The target is a glutaredoxin family protein from Burkholderiaceae. The site centres on a loop bearing tryptophan and cysteine, the helix that follows, and neighbouring loops. All structures and binding effects here are computed, not measured.

Target sequence: MKRASGAPFVLYGRAWCHLCEDMRAELEPIAARHGLGVEWIDIDEDPLLEARYNERVPVLMLDGVELCQYRLDVRAVNAALDAREPRGR

Starting binder, a 91-residue minibinder: PSPEALAAFRRIFSEEDLRAMLERARRAAREAGIEASDEELERAVLEAFDKYFYIDVIRHPEMTPEQARKVKRSEAGYFYSQVQRLLLAAR

Predicted structure:
Amino acid sequence: MKRASGAPFVLYGRAWCHLCEDMRAELEPIAARHGLGVEWIDIDEDPLLEARYNERVPVLMLDGVELCQYRLDVRAVNAALDAREPRGR
Amino acid sequence: PSPEALAAFRRIFSEEDLRAMLERARRAAREAGIEASDEELERAVLEAFDKYFYIDVIRHPEMTPEQARKVKRSEAGYFYSQVQRLLLAAR
């Protein structure tokens, strides 16, 4: 793993990929509601990322943990967000 | 598949590419318990291209054949899951 993300959500994808475009569009409003950033990483930028994610894009990470690939899994995202929340009261 | 999707397929993929796709599609079919003929596999691959990949070509007309092959490779996991579903639906 050669790239560290500054944003909690990291979406690995490739240009011209409709699956990637669709996942990003679906994720943005969810991330916005929770005040979390989304970093888009084009796997063409790094041969190691390309080798790692070949055939698997898009891949969505939260805090370095893979949540889903290909299509947004809203249940997985919500579960990960719930676990992330510093519940108060 | 539509005539436009077939023309795009032939522009992007060689016969060697199609042969590799059929080999991969046979594996996907077997995972679902299907022994499909080469003709059935080819039909499913071309239909999956039309339904699940040609949208990338439509959205991005500037994409070269080489770039399209890279995108297809990146989406291969999804693509062959759809080939499997098409083969199941045809039964």

Each candidate changes the working design, the best binder so far, and is compared with it. Changed residues are the binder's; the residues they contact are the target's.

## Candidate 1

Q: Arginine 59 forms salt bridges with target Glu21 and Asp22, glutamine 67 rests on Trp16, lysine 70 pairs with Asp44, and tyrosine 78 contacts Leu19, Tyr70 and Arg71. Is the target predicted to be held more firmly after changing them to histidine, phenylalanine, aspartate and phenylalanine, respectively?

A: No, far less firmly. No reliable pose emerges. Lost charge pairing may contribute, but no change is isolated.

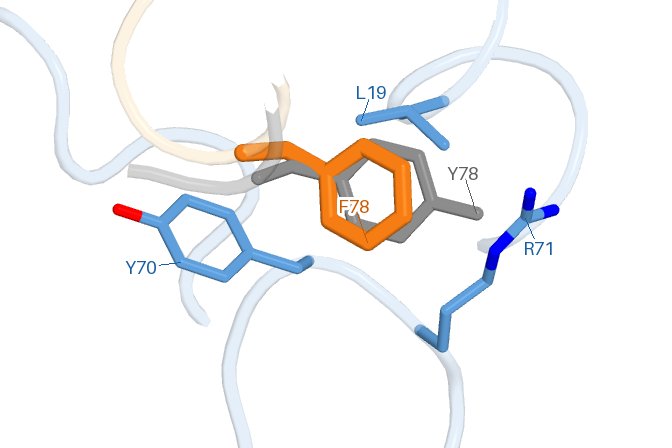
Tyrosine 78 to phenylalanine near target Leu19, Tyr70 and Arg71, with the old side chain gray, the new one orange and target residues blue. In every panel, a dashed line is a polar contact in that particular model; the discussion ignores those that don't recur across predictions.

## Candidate 2

Q: Valine 71 lies against target Trp16 and Cys17, serine 74 hydrogen-bonds to Arg14, and serine 81 has no lasting contact. Are valine 71 to threonine, serine 74 to alanine and serine 81 to arginine tolerated?

A: Yes, and predicted affinity improves, so all are kept. Thr71 takes over the hydrogen bond to target Arg14, Ala74 adds a backbone bond with Glu55, and Arg81 reaches Tyr70. These gains plausibly outweigh losses elsewhere, including the salt bridge to target Asp44.

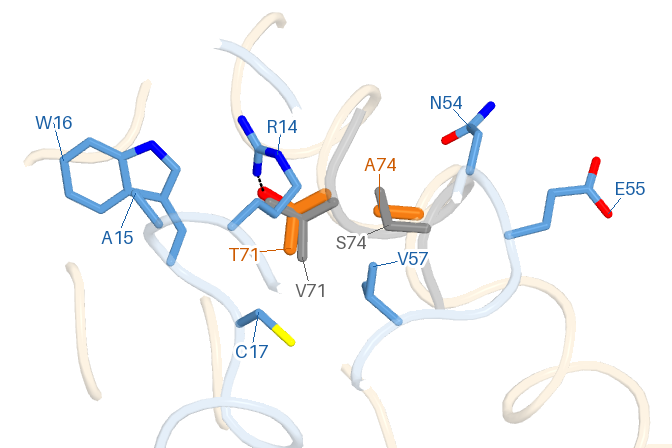
Serine 74 to alanine and valine 71 to threonine near target Arg14, Trp16, Cys17 and Glu55.

## Candidate 3

Q: Aspartate 56 hydrogen-bonds to target His18, lysine 70 touches Arg14 and Asp44, glutamate 75 covers Cys17 and Leu19, and glycine 77 bonds backbone to backbone with Glu55. Does changing them to alanine, glutamate, arginine and glutamate, respectively, compromise recognition?

A: Yes, severely, in the prediction. The binder finds no convincing placement. Reversed charges or crowding near target Glu55 could be responsible.

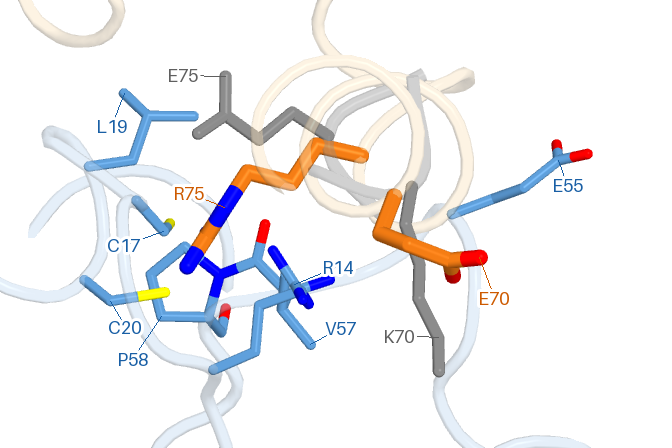
Glutamate 75 to arginine and lysine 70 to glutamate, overlaid on the earlier pose near target Arg14, Cys17 and Leu19.

## Candidate 4

Q: Isoleucine 55 and arginine 59 touch target His18, the arginine also pairing with Glu21 and Asp22; alanine 76 meets Glu55, and isoleucine 58 has no regular partner. What is the verdict on isoleucine 55 to proline, isoleucine 58 to valine, arginine 59 to lysine and alanine 76 to serine?

A: Strongly detrimental to predicted binding. With no dependable pose to inspect, the cause stays open.

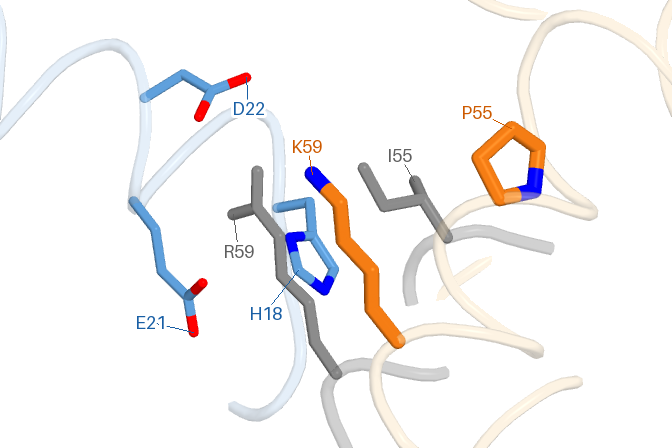
Arginine 59 to lysine and isoleucine 55 to proline near target His18, Glu21 and Asp22.

## Candidate 5

Q: Alanine 74 touches target Arg14 and makes backbone bonds with Glu55, Arg56 and Val57. Does reverting alanine 74 to serine give a firmer predicted hold?

A: No, a weaker one. Ser74 regains its hydrogen bond to target Arg14, but loses the backbone bond with Glu55, and binder Thr71 releases Arg14. The hydroxyls may compete for that partner. This lone change shows that alanine is preferred here.

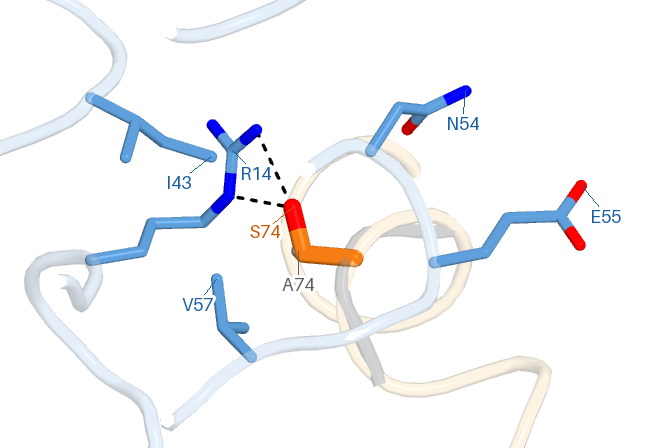
Alanine 74 to serine near target Arg14, Glu55 and Val57.

## Candidate 6

Q: Arginine 24 pairs with target Glu55, tyrosine 52 grazes His18, isoleucine 55 leans on His18, and glutamate 75 covers Cys17 and Leu19. Can they become glycine, isoleucine, valine and alanine, respectively, without loss of affinity?

A: No, predicted affinity falls sharply, and the pose becomes uncertain. Every side chain shrinks, probably sacrificing packing along with the salt bridge.

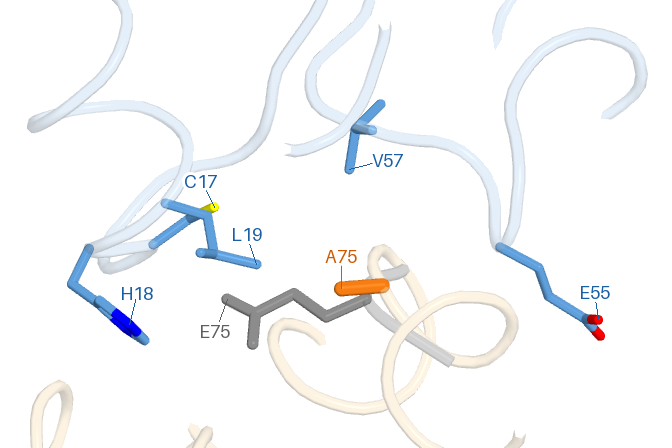
Glutamate 75 to alanine near target Cys17, His18 and Leu19.

## Candidate 7

Q: Valine 57, in the binder's third helix, makes no sustained target contact. Does valine 57 to leucine compromise recognition?

A: No, predicted recognition improves, and the change is kept. Leu57 also stays clear of the target, but binder His60 now packs against Glu21, Glu62 hydrogen-bonds to Trp16, and Lys70 pairs with Asp44, while some packing on Trp16 is lost. Leucine suits helices better than valine and may help position these residues.

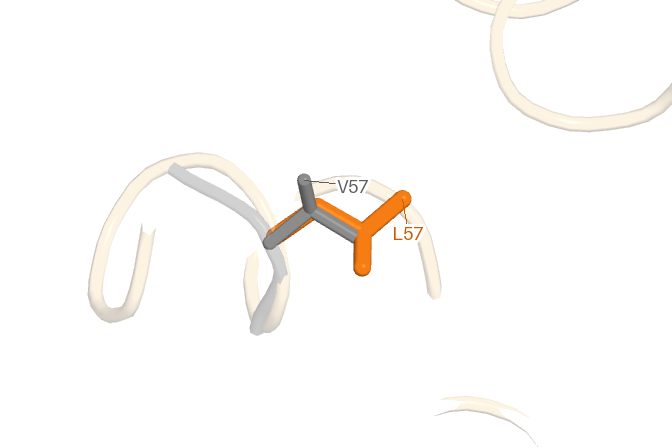
Valine 57 to leucine, with no target residue close enough to draw.

## Candidate 8

Q: Arginine 24 pairs with target Glu55, threonine 71 hydrogen-bonds to Arg14, arginine 73 makes a backbone bond with Glu55, and arginine 81 rests on Tyr70. What is the verdict on changing them to alanine, arginine, asparagine and valine, respectively?

A: Highly detrimental in the model, which yields no trustworthy pose. A salt bridge becomes impossible and a long positive side chain replaces threonine beside target Arg14; either could hurt.

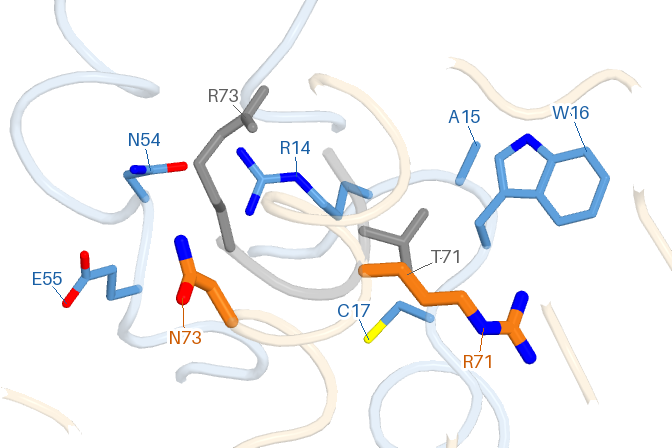
Threonine 71 to arginine and arginine 73 to asparagine near target Arg14, Trp16 and Glu55.

## Candidate 9

Q: Isoleucine 55 touches target His18, arginine 59 pairs with Glu21 and Asp22, methionine 63 lies on Trp16, and arginine 85 has no stable contact. Does changing them to proline, methionine, proline and asparagine, respectively, tighten the predicted hold?

A: Yes, and all are carried forward. None of the new residues keeps in contact with the target. Instead the pose shifts: binder Asp56 leaves target His18, His60 packs against it, Lys70 meets Trp16, and Thr71 bonds to the Trp16 backbone. The gain probably comes from this reseating. Pro55 also appears in candidate 4, so it cannot be judged apart from its companions.

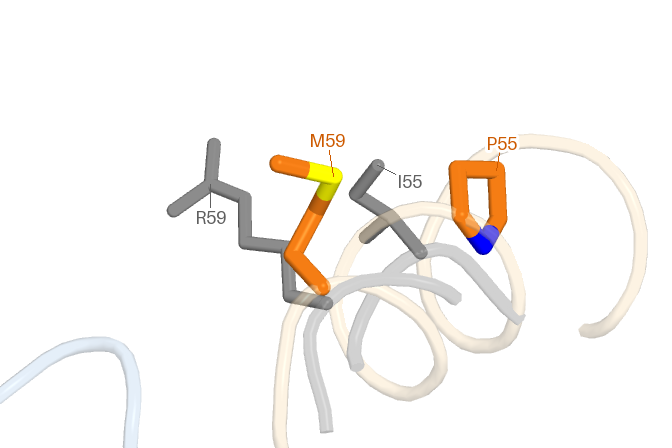
Arginine 59 to methionine and isoleucine 55 to proline, with the old binder overlaid on the new pose and no target residue nearby.

## Candidate 10

Q: Arginine 10, tyrosine 54 and lysine 72 have no steady target partners. Are arginine 10 to glutamate, tyrosine 54 to glutamine and lysine 72 to alanine tolerated?

A: Yes, with predicted affinity about unchanged; the working design stays. The replacements remain off the interface, likely explaining the tolerance, although binder Asp56 regains contact with target His18.

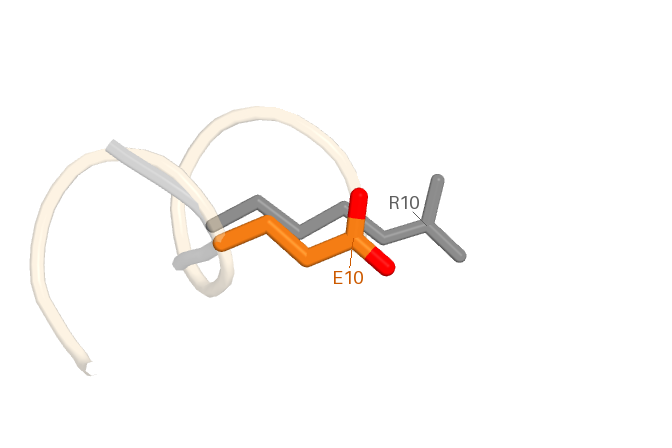
Arginine 10 to glutamate, with no target residue in range.

## Candidate 11

Q: Tyrosine 78, in the binder's fourth helix, packs against target Leu19 and Tyr70. Does tyrosine 78 to proline compromise recognition?

A: Yes, predicted recognition suffers greatly, and no credible pose remains. Proline removes the aromatic ring and lacks the backbone NH that a helix uses, so both packing and helix shape probably suffer.

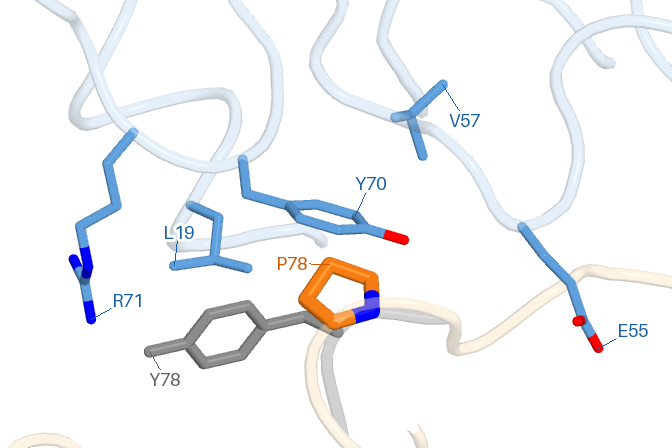
Tyrosine 78 to proline, overlaid on the earlier pose near target Leu19, Tyr70 and Arg71.

## Candidate 12

Q: Arginine 10, leucine 18 and lysine 72 make no lasting target contacts. What is the verdict on changing them to glutamate, tyrosine and alanine, respectively?

A: Roughly neutral for predicted binding, so they are not adopted. None gains a target partner, consistent with positions that contribute little directly.

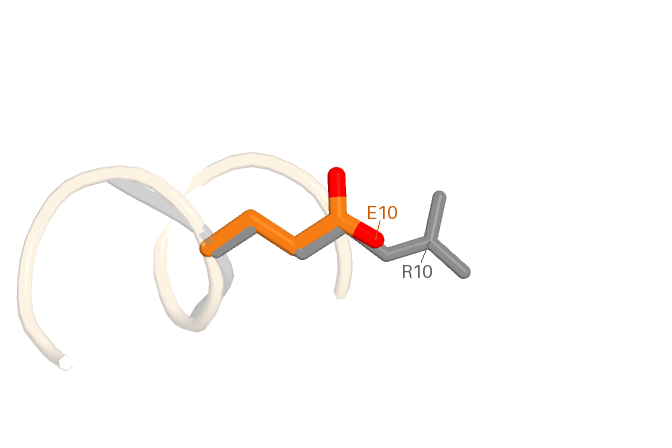
Arginine 10 to glutamate, with no target residue near enough to show.

## Candidate 13

Q: Threonine 71 bonds to the target's Trp16 backbone, alanine 74 nestles against Arg14, Trp16 and Cys17, glutamate 75 bonds to the His18 and Leu19 backbone, and arginine 81 brushes Gln69 and Tyr70. Does changing them to isoleucine, serine, glutamine and asparagine, respectively, strengthen predicted binding?

A: No, it is far weaker, with no settled pose. Losing the threonine hydroxyl and the glutamate charge together may undermine the grip on the target's backbone.

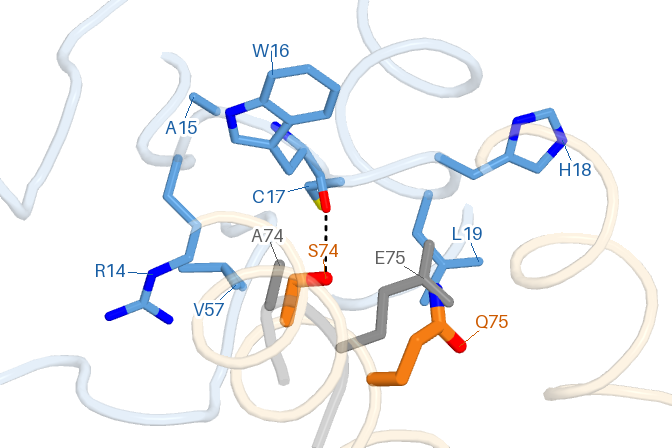
Alanine 74 to serine and glutamate 75 to glutamine near target Trp16, Cys17, His18 and Leu19.

## Candidate 14

Q: Leucine 18, lysine 51 and tyrosine 54 have no regular target contacts. Can they become tyrosine, arginine and glutamine, respectively, without loss of affinity?

A: No, predicted affinity drops steeply. The new residues also lack target partners, so contacts do not explain this. Tyr18 and Gln54 are each tolerated in earlier candidates, leaving Arg51 or the combination under suspicion.

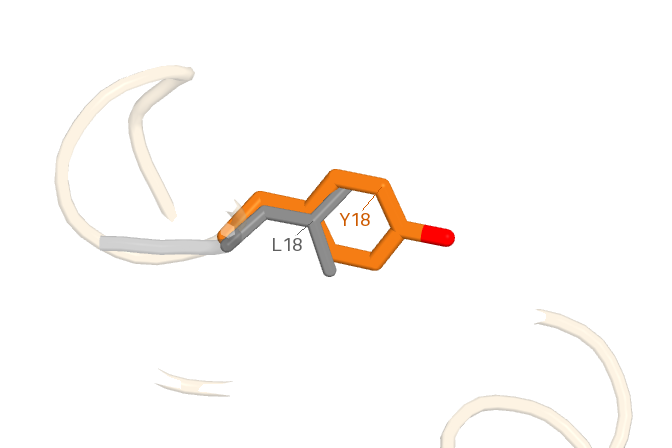
Leucine 18 to tyrosine, with the old binder overlaid on the new pose and no target residue nearby.

## Candidate 15

Q: Glutamate 75 packs against target Cys17 and Leu19 and hydrogen-bonds to the backbone of His18 and Leu19. Does glutamate 75 to leucine compromise recognition?

A: Yes, drastically: the prediction gives no reliable pose. Backbone NH groups at the start of a helix welcome a carboxylate, and leucine cannot accept their hydrogen bonds. That preference would also fit the losses in candidates carrying arginine, alanine or glutamine here.

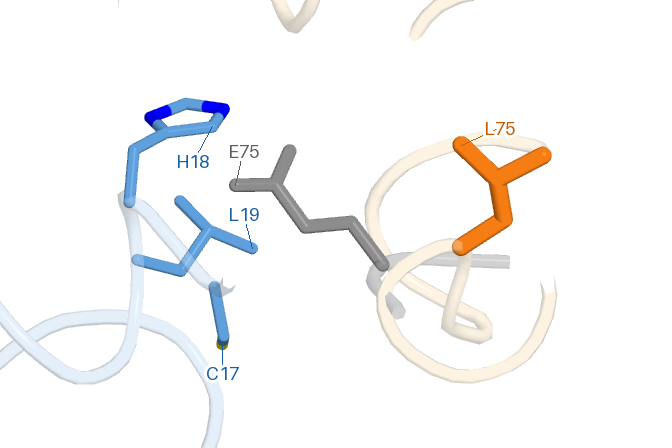
Glutamate 75 to leucine near target Cys17, His18 and Leu19.

## Candidate 16

Q: Aspartate 50 has no steady partner, threonine 71 bonds to the target's Trp16 backbone and touches His18, and alanine 74 contacts Arg14, Trp16 and Cys17. What is the verdict on changing them to glutamate, isoleucine and serine, respectively?

A: Detrimental to predicted binding. Glu50 stays off the interface, Ile71 packs against target Trp16 and His18 without the hydrogen bond, and Ser74 bonds to the Ala15 and Trp16 backbone. Serine's new bonds may not repay the lost one, though the changes are not separated.

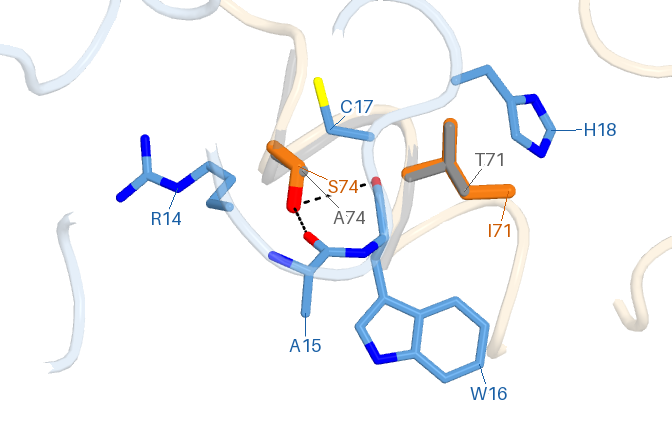
Alanine 74 to serine and threonine 71 to isoleucine near target Ala15, Trp16 and His18.

## What the target wants

The best design is candidate 9, which includes the changes from candidates 2 and 7. It is predicted to bind far better than the starting binder, with a confidently modelled interface.

Final sequence: PSPEALAAFRRIFSEEDLRAMLERARRAAREAGIEASDEELERAVLEAFDKYFYPDLIMHPEPTPEQARKTKRAEAGYFYRQVQNLLLAAR

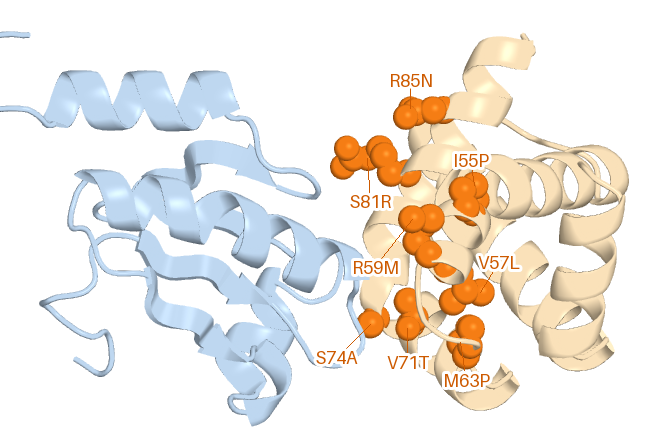
The final complex, with the target pale blue, the binder pale orange and side chains that differ from the start as orange spheres.

The predictions favor an interface carried by the binder's fourth helix. Position 75 wants glutamate, facing the backbone of target His18 and Leu19. Position 74 prefers alanine to serine against Arg14, Trp16 and Cys17. Threonine at 71 supplies a small hydrogen-bonding side chain for the Trp16 backbone, and tyrosine at 78 provides a ring against Leu19 and Tyr70, though neither preference is fully isolated.

Around this core, binder Gln67 and Lys70 pack against target Trp16, His60 meets His18, and Arg24 pairs with Glu55. Leucine is favored over valine at binder position 57, apparently indirectly, while the salt bridges to target Glu21 and Asp22 appear dispensable in the final pose.

The predictions argue against removing the carboxylate at binder position 75, placing proline at 78 or restoring serine at 74. They also caution against assuming that changes away from the interface can be combined freely.